# Side-chain replacements in a nanobody against an SgcJ/EcaC family oxidoreductase

A site that mixes acidic, aromatic and flexible surfaces poses a problem of balance, since a binder must cover nonpolar groups without stranding polar ones away from water. The site considered here, on an SgcJ/EcaC family oxidoreductase from an Acidobacteriota bacterium, combined helical carboxylates and a methionine with aromatic strands and glycine-containing loops.

The target sequence, possibly a single domain of the protein, was: MKRLIHLLVPVCLAGSLFAGDSQTDIDRDVWDVIRRTVVESDIEGMAATYHPDAVFVFPGGTRLIREQLAEWGRDMVEMKAAGTTAKVAFRFTERQVDEHTAFEVGMFKYTATTKSGESTSYHVPFEALLVKKDGRWLMMMERQHAQVGEDAWNASQPLRAGS

The starting binder, a 125-residue nanobody (VHH), was: QVQLVESGGGSVQAGGSLRLSCAASGYTGILFAMGWFRQAPGKEREGVAALSTGDGKTYYADSVKGRFTVSLDNAKNTVYLQMNSLKPEDTALYYCAASTRNVFTPFLRSKWDYWGQGTQVTVSA

Folding the sequences together gives this model.
């Protein structure tokens, strides 16, 4: 006597829709904001993508994000005085996104352009831990690694078109 | 703790050449950049040349472009500064520097974590 007739596999696809929405929300709340604030030299807008207690990690150590943002803010002032502009692009190799937490692994390409039009690009592997707080995604940790050559950037792929 | 030791300084006539060396030791992590700064008497210390260790990109002050070349021997953790067509205004104390951070604006002094003692370069008219 078979008793398997009524085993409906729960539809987990509704959870997939939430996961897709969360990744889009991270792009809107964090990565798109960083991209815009780099172009605009807007350190306050950039700071808003971080939890106030976030940690910045680099090979020489760790520091509170507030200390790192202060340094980046001074850099922006000096670059602006020199007539240097900047932009950043992101590519991801791993995005583990849950309802309120995320871990993302990627690379960013930072391009500085001098007043004379000379451009220099830097390619930096990075990791981020993110939390959703009060309906908004924030970075809780950012780790930057040693910069790499353009071949490593070219070998990585955007997770979404237009990123 | 990291130690940077410069060598190769000296006196030359204008139009001459010198090669500076800077050996890094005592570091167990990754140095992201190495470079050269200089300080002439009565002047502020200024950036001369820098190299990113990750991608090999080089940066030069406008006053030395085409005359100076920075290079790195990764196996020896040694950065070099080849100085050609030397001028009296190149006379300065030359410092090696190294960074454990990504250096997007390489001549900001605050980005450089370690400094050598300096080696004197004197260029006679």
């Amino acid at each position: 006597m078979k008793r398997l007739i009524h085993l409906l596999v729960p539809v987990c696809l509704a959870g997939s829709l939430f996961a897709g929405d969360s990744q889009t929300d991270i792009d809107r709340d964090v990565w798109d904001v960083i991209r815009r604030t780099v172009v605009e030299s807007d350190i306050e807008g950039m700071a808003a993508t971080y939890h106030p207690d976030a940690v910045f990690v680099f090979p020489g150590g760790t520091r509170l994000i507030r200390e790192q943002l202060a340094e980046w803010g001074r850099d922006m002032v000096e670059m602006k005085a020199a007539g240097t502009t900047a932009k950043v692009a992101f590519r991801f190799t791993e995005r583990q996104v849950d309802e309120h937490t995320a871990f993302e692994v990627g690379m960013f390409k930072y391009t500085a352009t001098t007043k004379s039009g000379e451009s220099t690009s830097y390619h930096v592997p990075f990791e981020a831990l993110l939390v959703k707080k009060d309906g908004r995604w924030l970075m809780m940790m950012e780790r930057q690694h040693a910069q790499v050559g353009e071949d490593a950037w070219n070998a990585s792929q955007p997770l979404r078109a237009g990123s | 703790q990291v130690q940077l030791v410069e060598s190769g300084g000296g006196s030359v006539q204008a139009g001459g050449s010198l090669r500076l060396s800077c050996a890094a030791s005592g570091y167990t992590g990754i140095l992201f950049a190495m470079g050269w700064f200089r300080q002439a008497p009565g002047k502020e210390r200024e950036g001369v040349a820098a190299l990113s260790t990750g991608d090999g990109k080089t940066y030069y002050a406008d006053s030395v472009k085409g005359r100076f070349t920075v290079s790195l021997d990764n196996a020896k953790n040694t950065v070099y500064l080849q100085m050609n067509s030397l001028k009296p205004e190149d006379t300065a104390l030359y410092y090696c520097a190294a960074s454990t951070r990504n250096v997007f604006t390489p001549f900001l002094r605050s980005k450089w974590d370690y400094w050598g003692q300096g080696t004197q370069v004197t260029v006679s008219a």

All structures, and all gains or losses in binding, were computed rather than measured. Each mutant was made from the template, meaning the best design up to that point, and compared with it. Numbering runs sequentially along each chain and follows no antibody scheme.

## 1. Leu108Phe

Leu108, in the binder's third complementarity-determining region (CDR3), was replaced with phenylalanine. Its contacts were unknown, because the starting design could not be placed reliably on the target. The variant was predicted to lose affinity and was discarded. Its placement was also uncertain, leaving the cost of the aromatic ring unexplained.

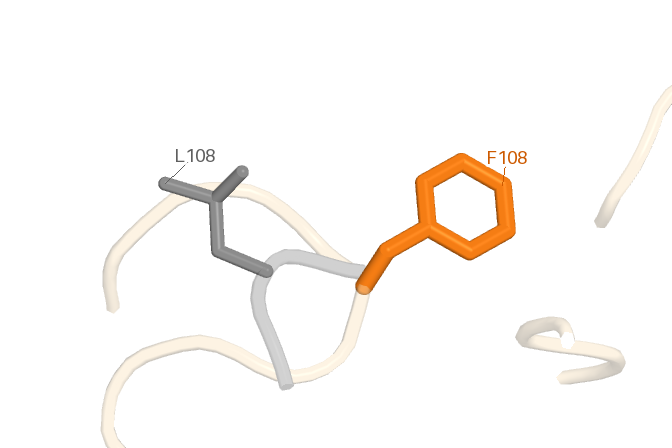
Leu108Phe, with the old binder laid onto the new pose, the old side chain gray and the new one orange; target residues, blue in these close-ups, are here too distant to be drawn. Only one of the repeated predictions is pictured each time, with dashes for its possible hydrogen bonds; a bond that most other predictions lack is treated as absent in the text.

## 2. Thr100Asn and Arg101Asn

Two adjacent CDR3 residues, neither with known partners, both became asparagine. In the presence of these replacements, computed binding appeared diminished, and the template was retained. The pair removed a branched side chain and a positive charge, but without a dependable complex neither loss could be blamed.

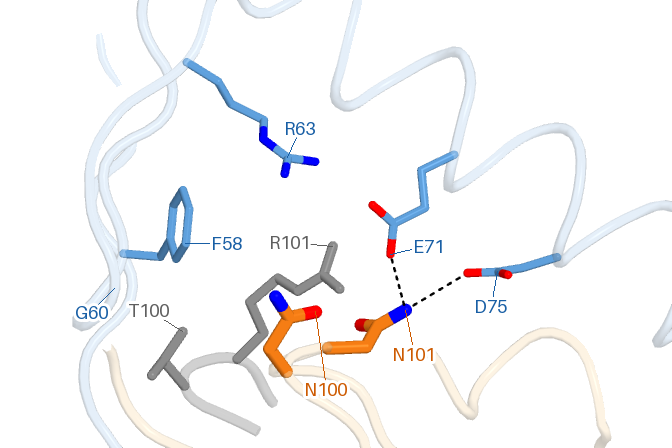
Thr100Asn and Arg101Asn, with target Phe58, Gly60, Arg63, Glu71 and Asp75.

## 3. Ser52Ile and Asn102Gly

Binder Ser52 in CDR2 became isoleucine and Asn102 in CDR3 became glycine; the contacts of both were undefined. Prediction placed this mutant below the template, and it was dropped. Isoleucine adds nonpolar bulk and glycine loosens a backbone, but no reliable binding mode emerged to show whether either mattered.

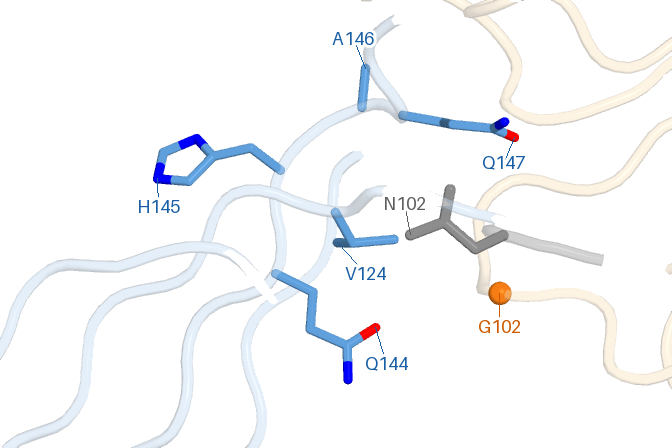
Asn102Gly, with target Val124, Gln144, His145, Ala146 and Gln147.

## 4. Phe32Tyr

Tyrosine added a hydroxyl to the ring of CDR1 residue Phe32, whose partners were unassigned. The variant was expected to keep roughly the affinity of the template, which stayed in place. Its orientation on the target remained unresolved.

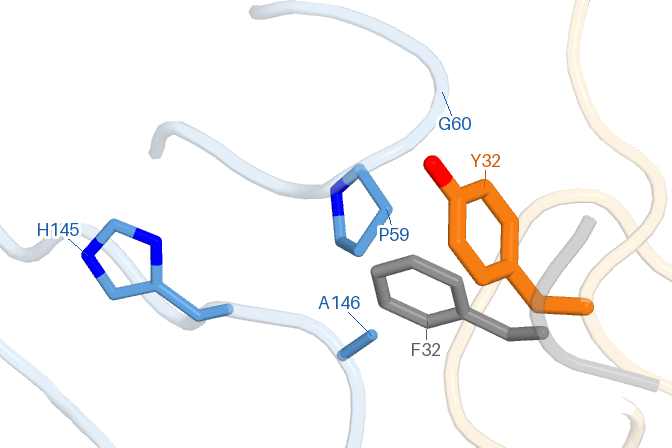
Phe32Tyr, with target Pro59, Gly60, His145 and Ala146.

## 5. Asp55Gly

Asp55 in CDR2, also without established contacts, was reduced to glycine. With this replacement, modelled binding appeared essentially unaffected, and it was not adopted. The complex was still uncertain, so the result suggested only that the carboxylate offered little net benefit in this background.

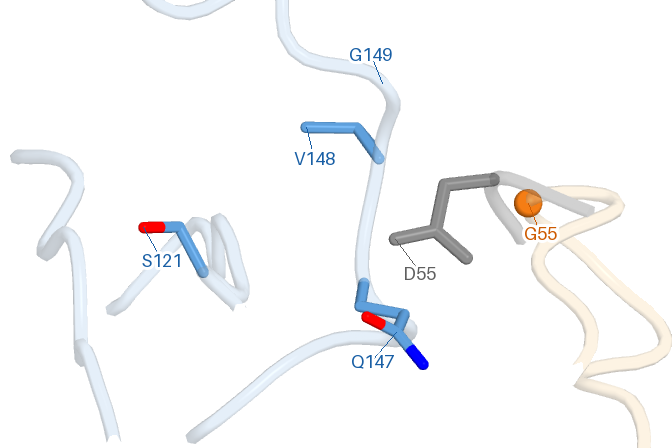
Asp55Gly, with target Ser121, Gln147, Val148 and Gly149.

## 6. Tyr27Trp

Tyr27 in CDR1, for which no partner could be named, was enlarged to tryptophan. The calculation placed the mutant about level with the template, which was kept. The larger ring did not settle how the binder sat.

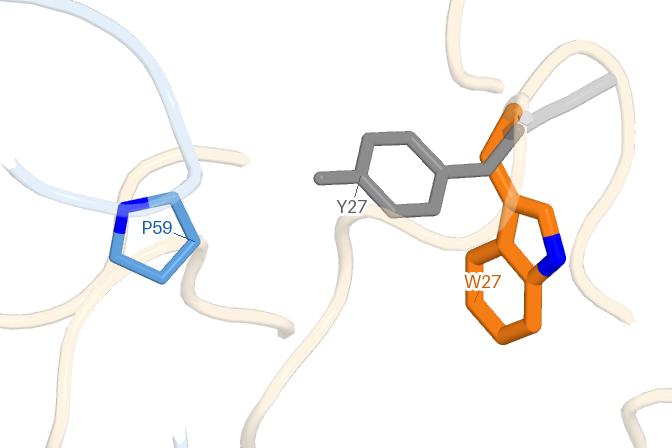
Tyr27Trp, with target Pro59.

## 7. Thr105Ile

Thr105 in CDR3, whose surroundings were likewise undetermined, was replaced with isoleucine. The variant was predicted to gain a great deal of affinity and became the template.

The binder now had a credible pose, with Ile105 resting against target Met79 and Ala112. Isoleucine keeps the branching of threonine but exchanges its hydroxyl for an ethyl group. It probably suited this patch because it could cover the nonpolar methionine without taking a hydroxyl out of water.

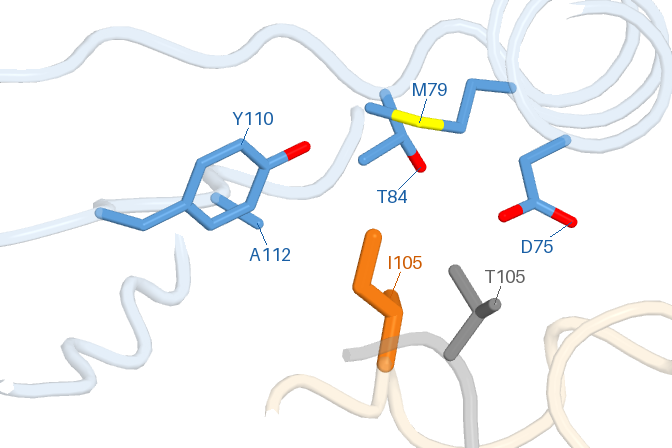
Thr105Ile, with target Asp75, Met79, Thr84, Tyr110 and Ala112.

## 8. Tyr59Asn

Tyr59 in CDR2, which only grazed target Thr120, became asparagine. In its presence, predicted binding appeared diminished, so tyrosine was retained.

Asn59 made marginal contact with target Tyr122, and the binder shifted. Its Ser52, Asp55 and Lys57 met target Gln147, Val148 and Thr120, respectively. However, binder Phe32 left target Gln147, and binder Arg101 lost both its packing against Glu71 and its salt bridge to Asp75 on the target. These losses may have outweighed the gains in CDR2.

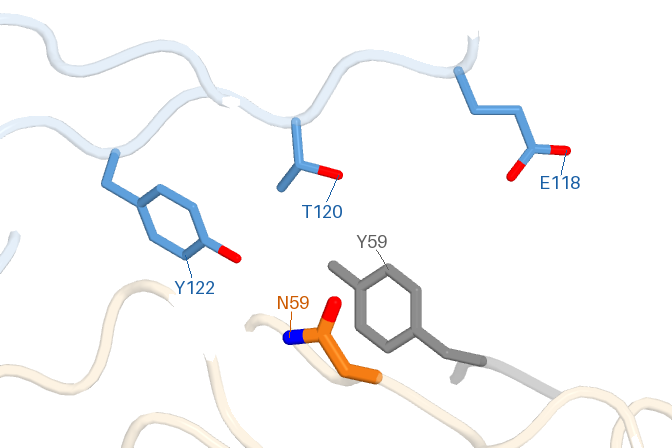
Tyr59Asn, with target Glu118, Thr120 and Tyr122.

## 9. Ser52Ala and Thr100Ser

Binder Ser52 and Thr100, neither in persistent contact with the target, were trimmed to alanine and serine. Prediction placed the double mutant below the template, and it was set aside. Neither new residue engaged the target steadily, so the contacts did not explain the decline.

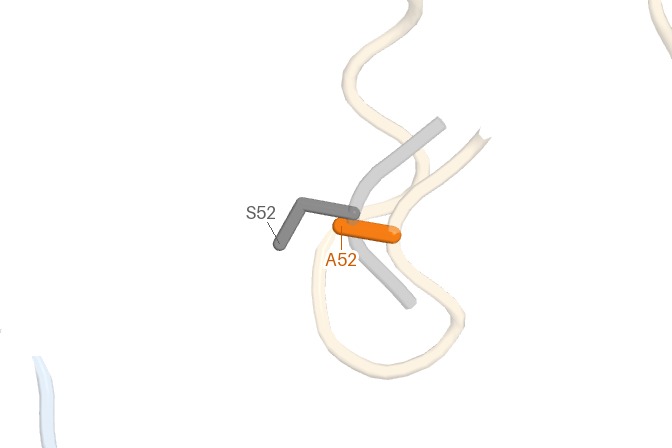
Ser52Ala, with no target residue near enough to be drawn.

## 10. Phe32Val

Binder Phe32, which lay against target Pro59, Ala146 and Gln147, was replaced with valine. The variant was predicted to gain affinity and became the template, carrying Ile105 with it.

Val32 kept the contacts with Pro59 and Ala146 but released Gln147. The binder moved, so that its Ser52 and Asp55 packed against that glutamine and Asp55 also hydrogen-bonded to it. Binder Arg101 parted from target Glu71 and Asp75, and binder Asn102 from target Val124. Since tyrosine had earlier changed little, the benefit plausibly came from removing the ring and giving CDR2 access to the target loop.

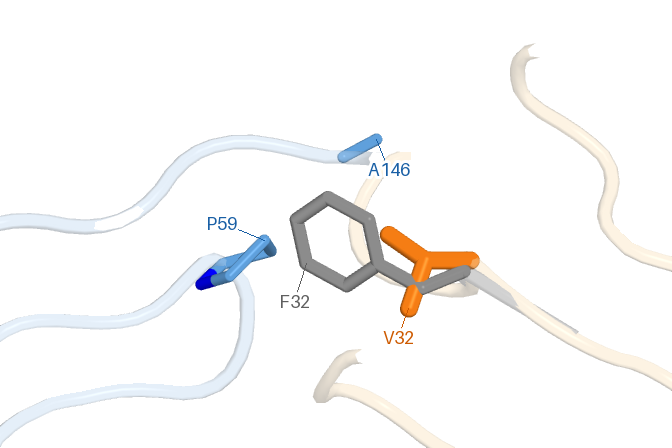
Phe32Val, with the old binder laid onto the new pose and target Pro59 and Ala146 drawn.

## 11. Val32Leu and Asp55Ser

Binder Val32, touching target Pro59 and Ala146, became leucine. Binder Asp55, which hydrogen-bonded to target Gln147 and packed against it and Val148, became serine. With both present, modelled binding appeared greatly diminished, and the template stood.

Leu32 had the same partners as valine, while Ser55 kept the packing and bonded to Gln147 backbone to backbone. Binder Tyr59 lost a hydrogen bond to target Gln147, and binder Ile105 lost contact with target Asp75. The longer leucine may have disturbed the seating of the binder, although neither replacement was tested alone.

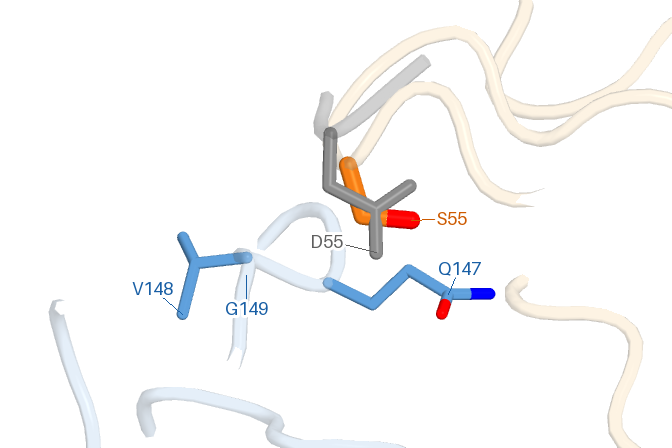
Asp55Ser, with target Gln147, Val148 and Gly149.

## 12. Asp55Ser and Leu108Ser

Binder Asp55, lying against target Gln147 and Val148, again became serine, as did binder Leu108, which leaned on target Glu78. The calculation placed this mutant above the template, and both replacements were carried forward.

Ser55 again formed a main-chain hydrogen bond with Gln147, and Ser108 scarcely reached Glu78. Hydrogen bonds from binder Lys57 to the backbone of target Ser121, and from binder Tyr59 to target Gln147, were lost. Withdrawing leucine may have left the glutamate better hydrated, but the credit could not be divided. The opposite outcomes of the two Ser55 mutants suggested that the accompanying replacement mattered considerably.

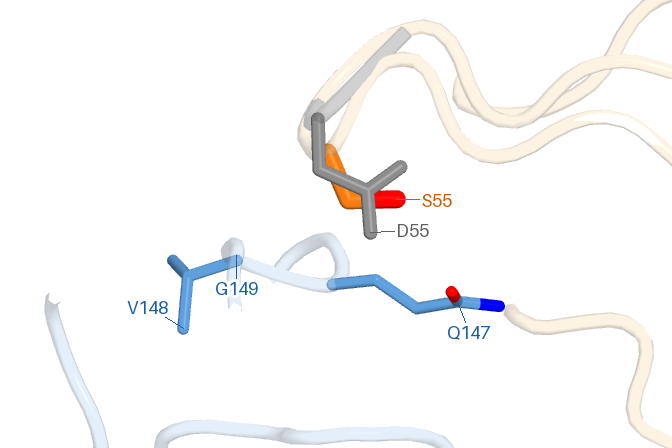
Asp55Ser, shown beside target Gln147, Val148 and Gly149.

## 13. Ile105Arg

Binder Ile105, now packed against target Asp75 and Met79, was replaced with arginine. The variant was expected to lose affinity and was not kept.

Arg105 formed a salt bridge with target Glu78 and still touched Met79, but no longer Asp75. An exposed ion pair often barely repays the cost of dehydrating and ordering a long side chain. As isoleucine had also surpassed threonine, this position seemed to favor a compact hydrophobe despite the nearby acids.

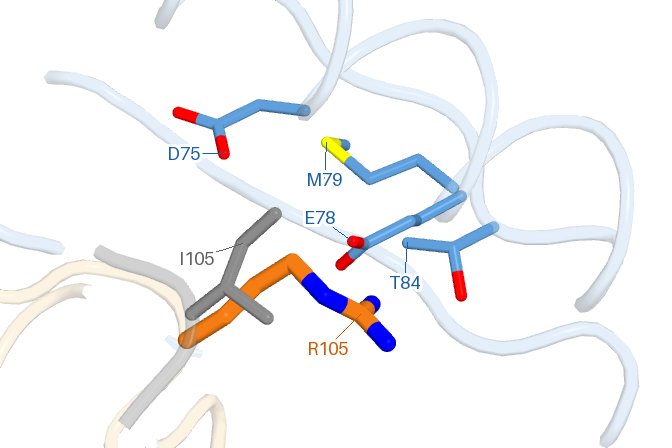
Ile105Arg, with target Asp75, Glu78, Met79 and Thr84.

## 14. Tyr59Ile

Binder Tyr59, which in this template rested on target Tyr122, became isoleucine. In its presence, computed binding appeared largely unaffected, and the template was unchanged. Ile59 preserved the contact, and binder Lys57 gained one with target Thr120. Nonpolar bulk therefore seemed sufficient here, with no need for a ring.

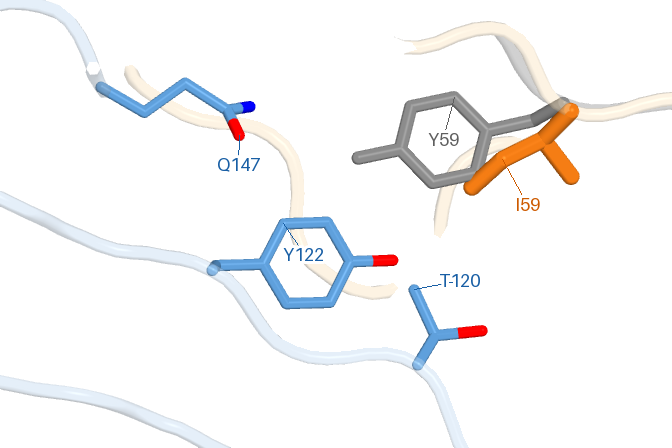
Tyr59Ile, with target Thr120, Tyr122 and Gln147.

## 15. Tyr59Asn and Phe104Ile

Binder Tyr59, on target Tyr122, became asparagine, and Phe104 in CDR3 became isoleucine. Phe104 had nestled among target Phe108, Tyr110, Tyr122 and Val124, with its backbone hydrogen-bonded to Tyr122. Prediction placed the mutant below the template, and it was discarded.

Ile104 kept the backbone bond and both tyrosines but lost Phe108 and Val124, while Asn59 only brushed Tyr122. Binder Ser55 gained a hydrogen bond to target Gln147, and binder Lys57 met target Thr120. Poorer filling of the aromatic cluster was a plausible cause, but Tyr59Asn alone had been unfavorable in an earlier template and could also have been responsible.

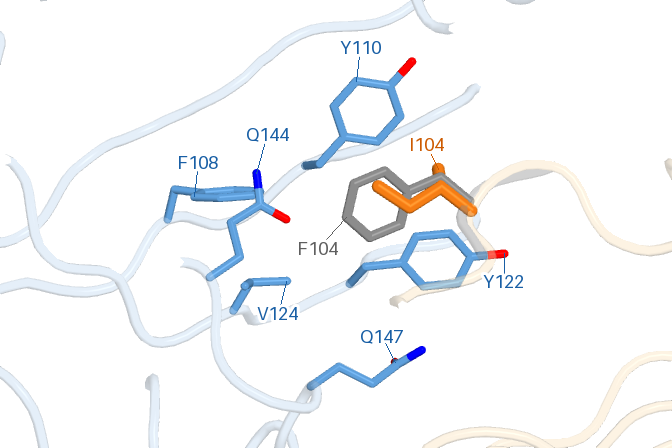
Phe104Ile, with target Phe108, Tyr110, Tyr122, Val124, Gln144 and Gln147.

## 16. Thr100Ser and Ser108Asp

Binder Thr100, held against target Gly60 by packing and a main-chain hydrogen bond, became serine. Binder Ser108, just within reach of target Glu78, became aspartate. The variant was predicted to lose much affinity and was rejected.

Ser100 lost the hydrogen bond and only skimmed target Phe58, Pro59 and Gly60, while Asp108 brought a negative charge close to target Asp75 and Glu78. Binder Ile30 and Phe104 also lost contact with target Gly60 and Tyr110, respectively. Repulsion and a loosened CDR3 may both have contributed.

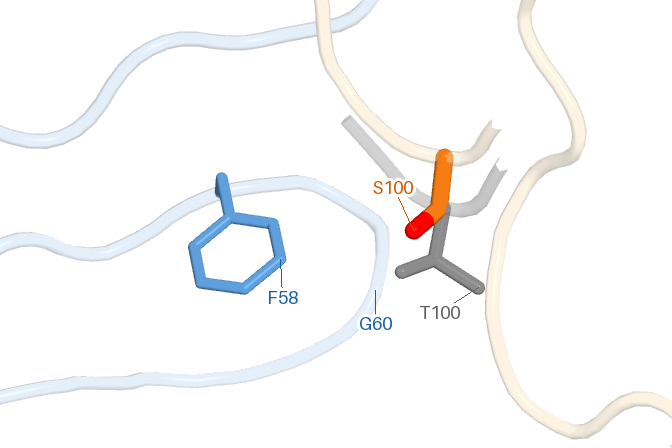
Thr100Ser, with target Phe58 and Gly60.

## 17. Thr100Asp

Binder Thr100, still bonded to target Gly60, was replaced with aspartate. With this change, predicted binding appeared about the same, and threonine was retained.

Asp100 kept the main-chain bond and packed against target Phe58 and Gly60. Binder Ser108 and Ser110 gained hydrogen bonds to target Glu78 and Asp75, respectively, without evident benefit. Preserving the backbone pairing may thus have mattered more than keeping threonine itself. Serine and asparagine had appeared here only in unfavorable double mutants, so their own effects remained unknown.

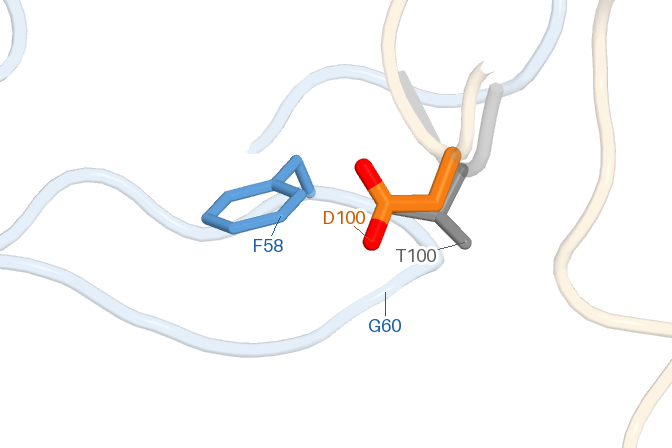
Thr100Asp, with target Phe58 and Gly60.

## The resulting design and the preferences of the site

The best design was mutant 12, which carried Phe32Val, Asp55Ser, Thr105Ile and Leu108Ser. It was predicted to bind far better than the starting nanobody, through a confidently modelled interface.

Its sequence was: QVQLVESGGGSVQAGGSLRLSCAASGYTGILVAMGWFRQAPGKEREGVAALSTGSGKTYYADSVKGRFTVSLDNAKNTVYLQMNSLKPEDTALYYCAASTRNVFIPFSRSKWDYWGQGTQVTVSA

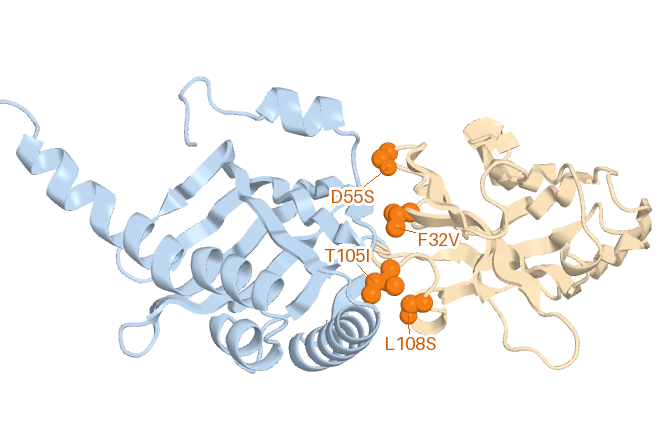
The whole final complex, with the target pale blue, the binder pale orange and the side chains that differ from the start as orange spheres.

CDR3 carried much of the modelled interface. Its Phe104 occupied the target's aromatic cluster, Ile105 covered target Met79 and Asp75, Thr100 paired with target Gly60, and Asn102 bonded to the backbone of target His145 and Gln147. In CDR1, Ile30 and Val32 lay on target Pro59, while Ser52 and Ser55 in CDR2 engaged target Gln147. Binder Arg101, Lys111 and framework Lys65 formed salt bridges with target Glu71, Asp75 and Glu118, respectively, although Arg101 also lay near the like-charged target Arg63. None of these three basic residues was replaced on its own.

The predictions most clearly favored a branched hydrophobe at binder position 105 and a small one at 32. They also favored nonpolar bulk at 59, whether aromatic or aliphatic, and a residue at 100 that preserved the backbone pairing. On the weaker evidence of paired replacements, they favored an aromatic ring at 104 and serines at 55 and 108. They argued against threonine or arginine at 105, larger side chains at 32 and asparagine at 59, and, less certainly, against serine at 100 or a carboxylate at 108 facing the target's acidic helical surface.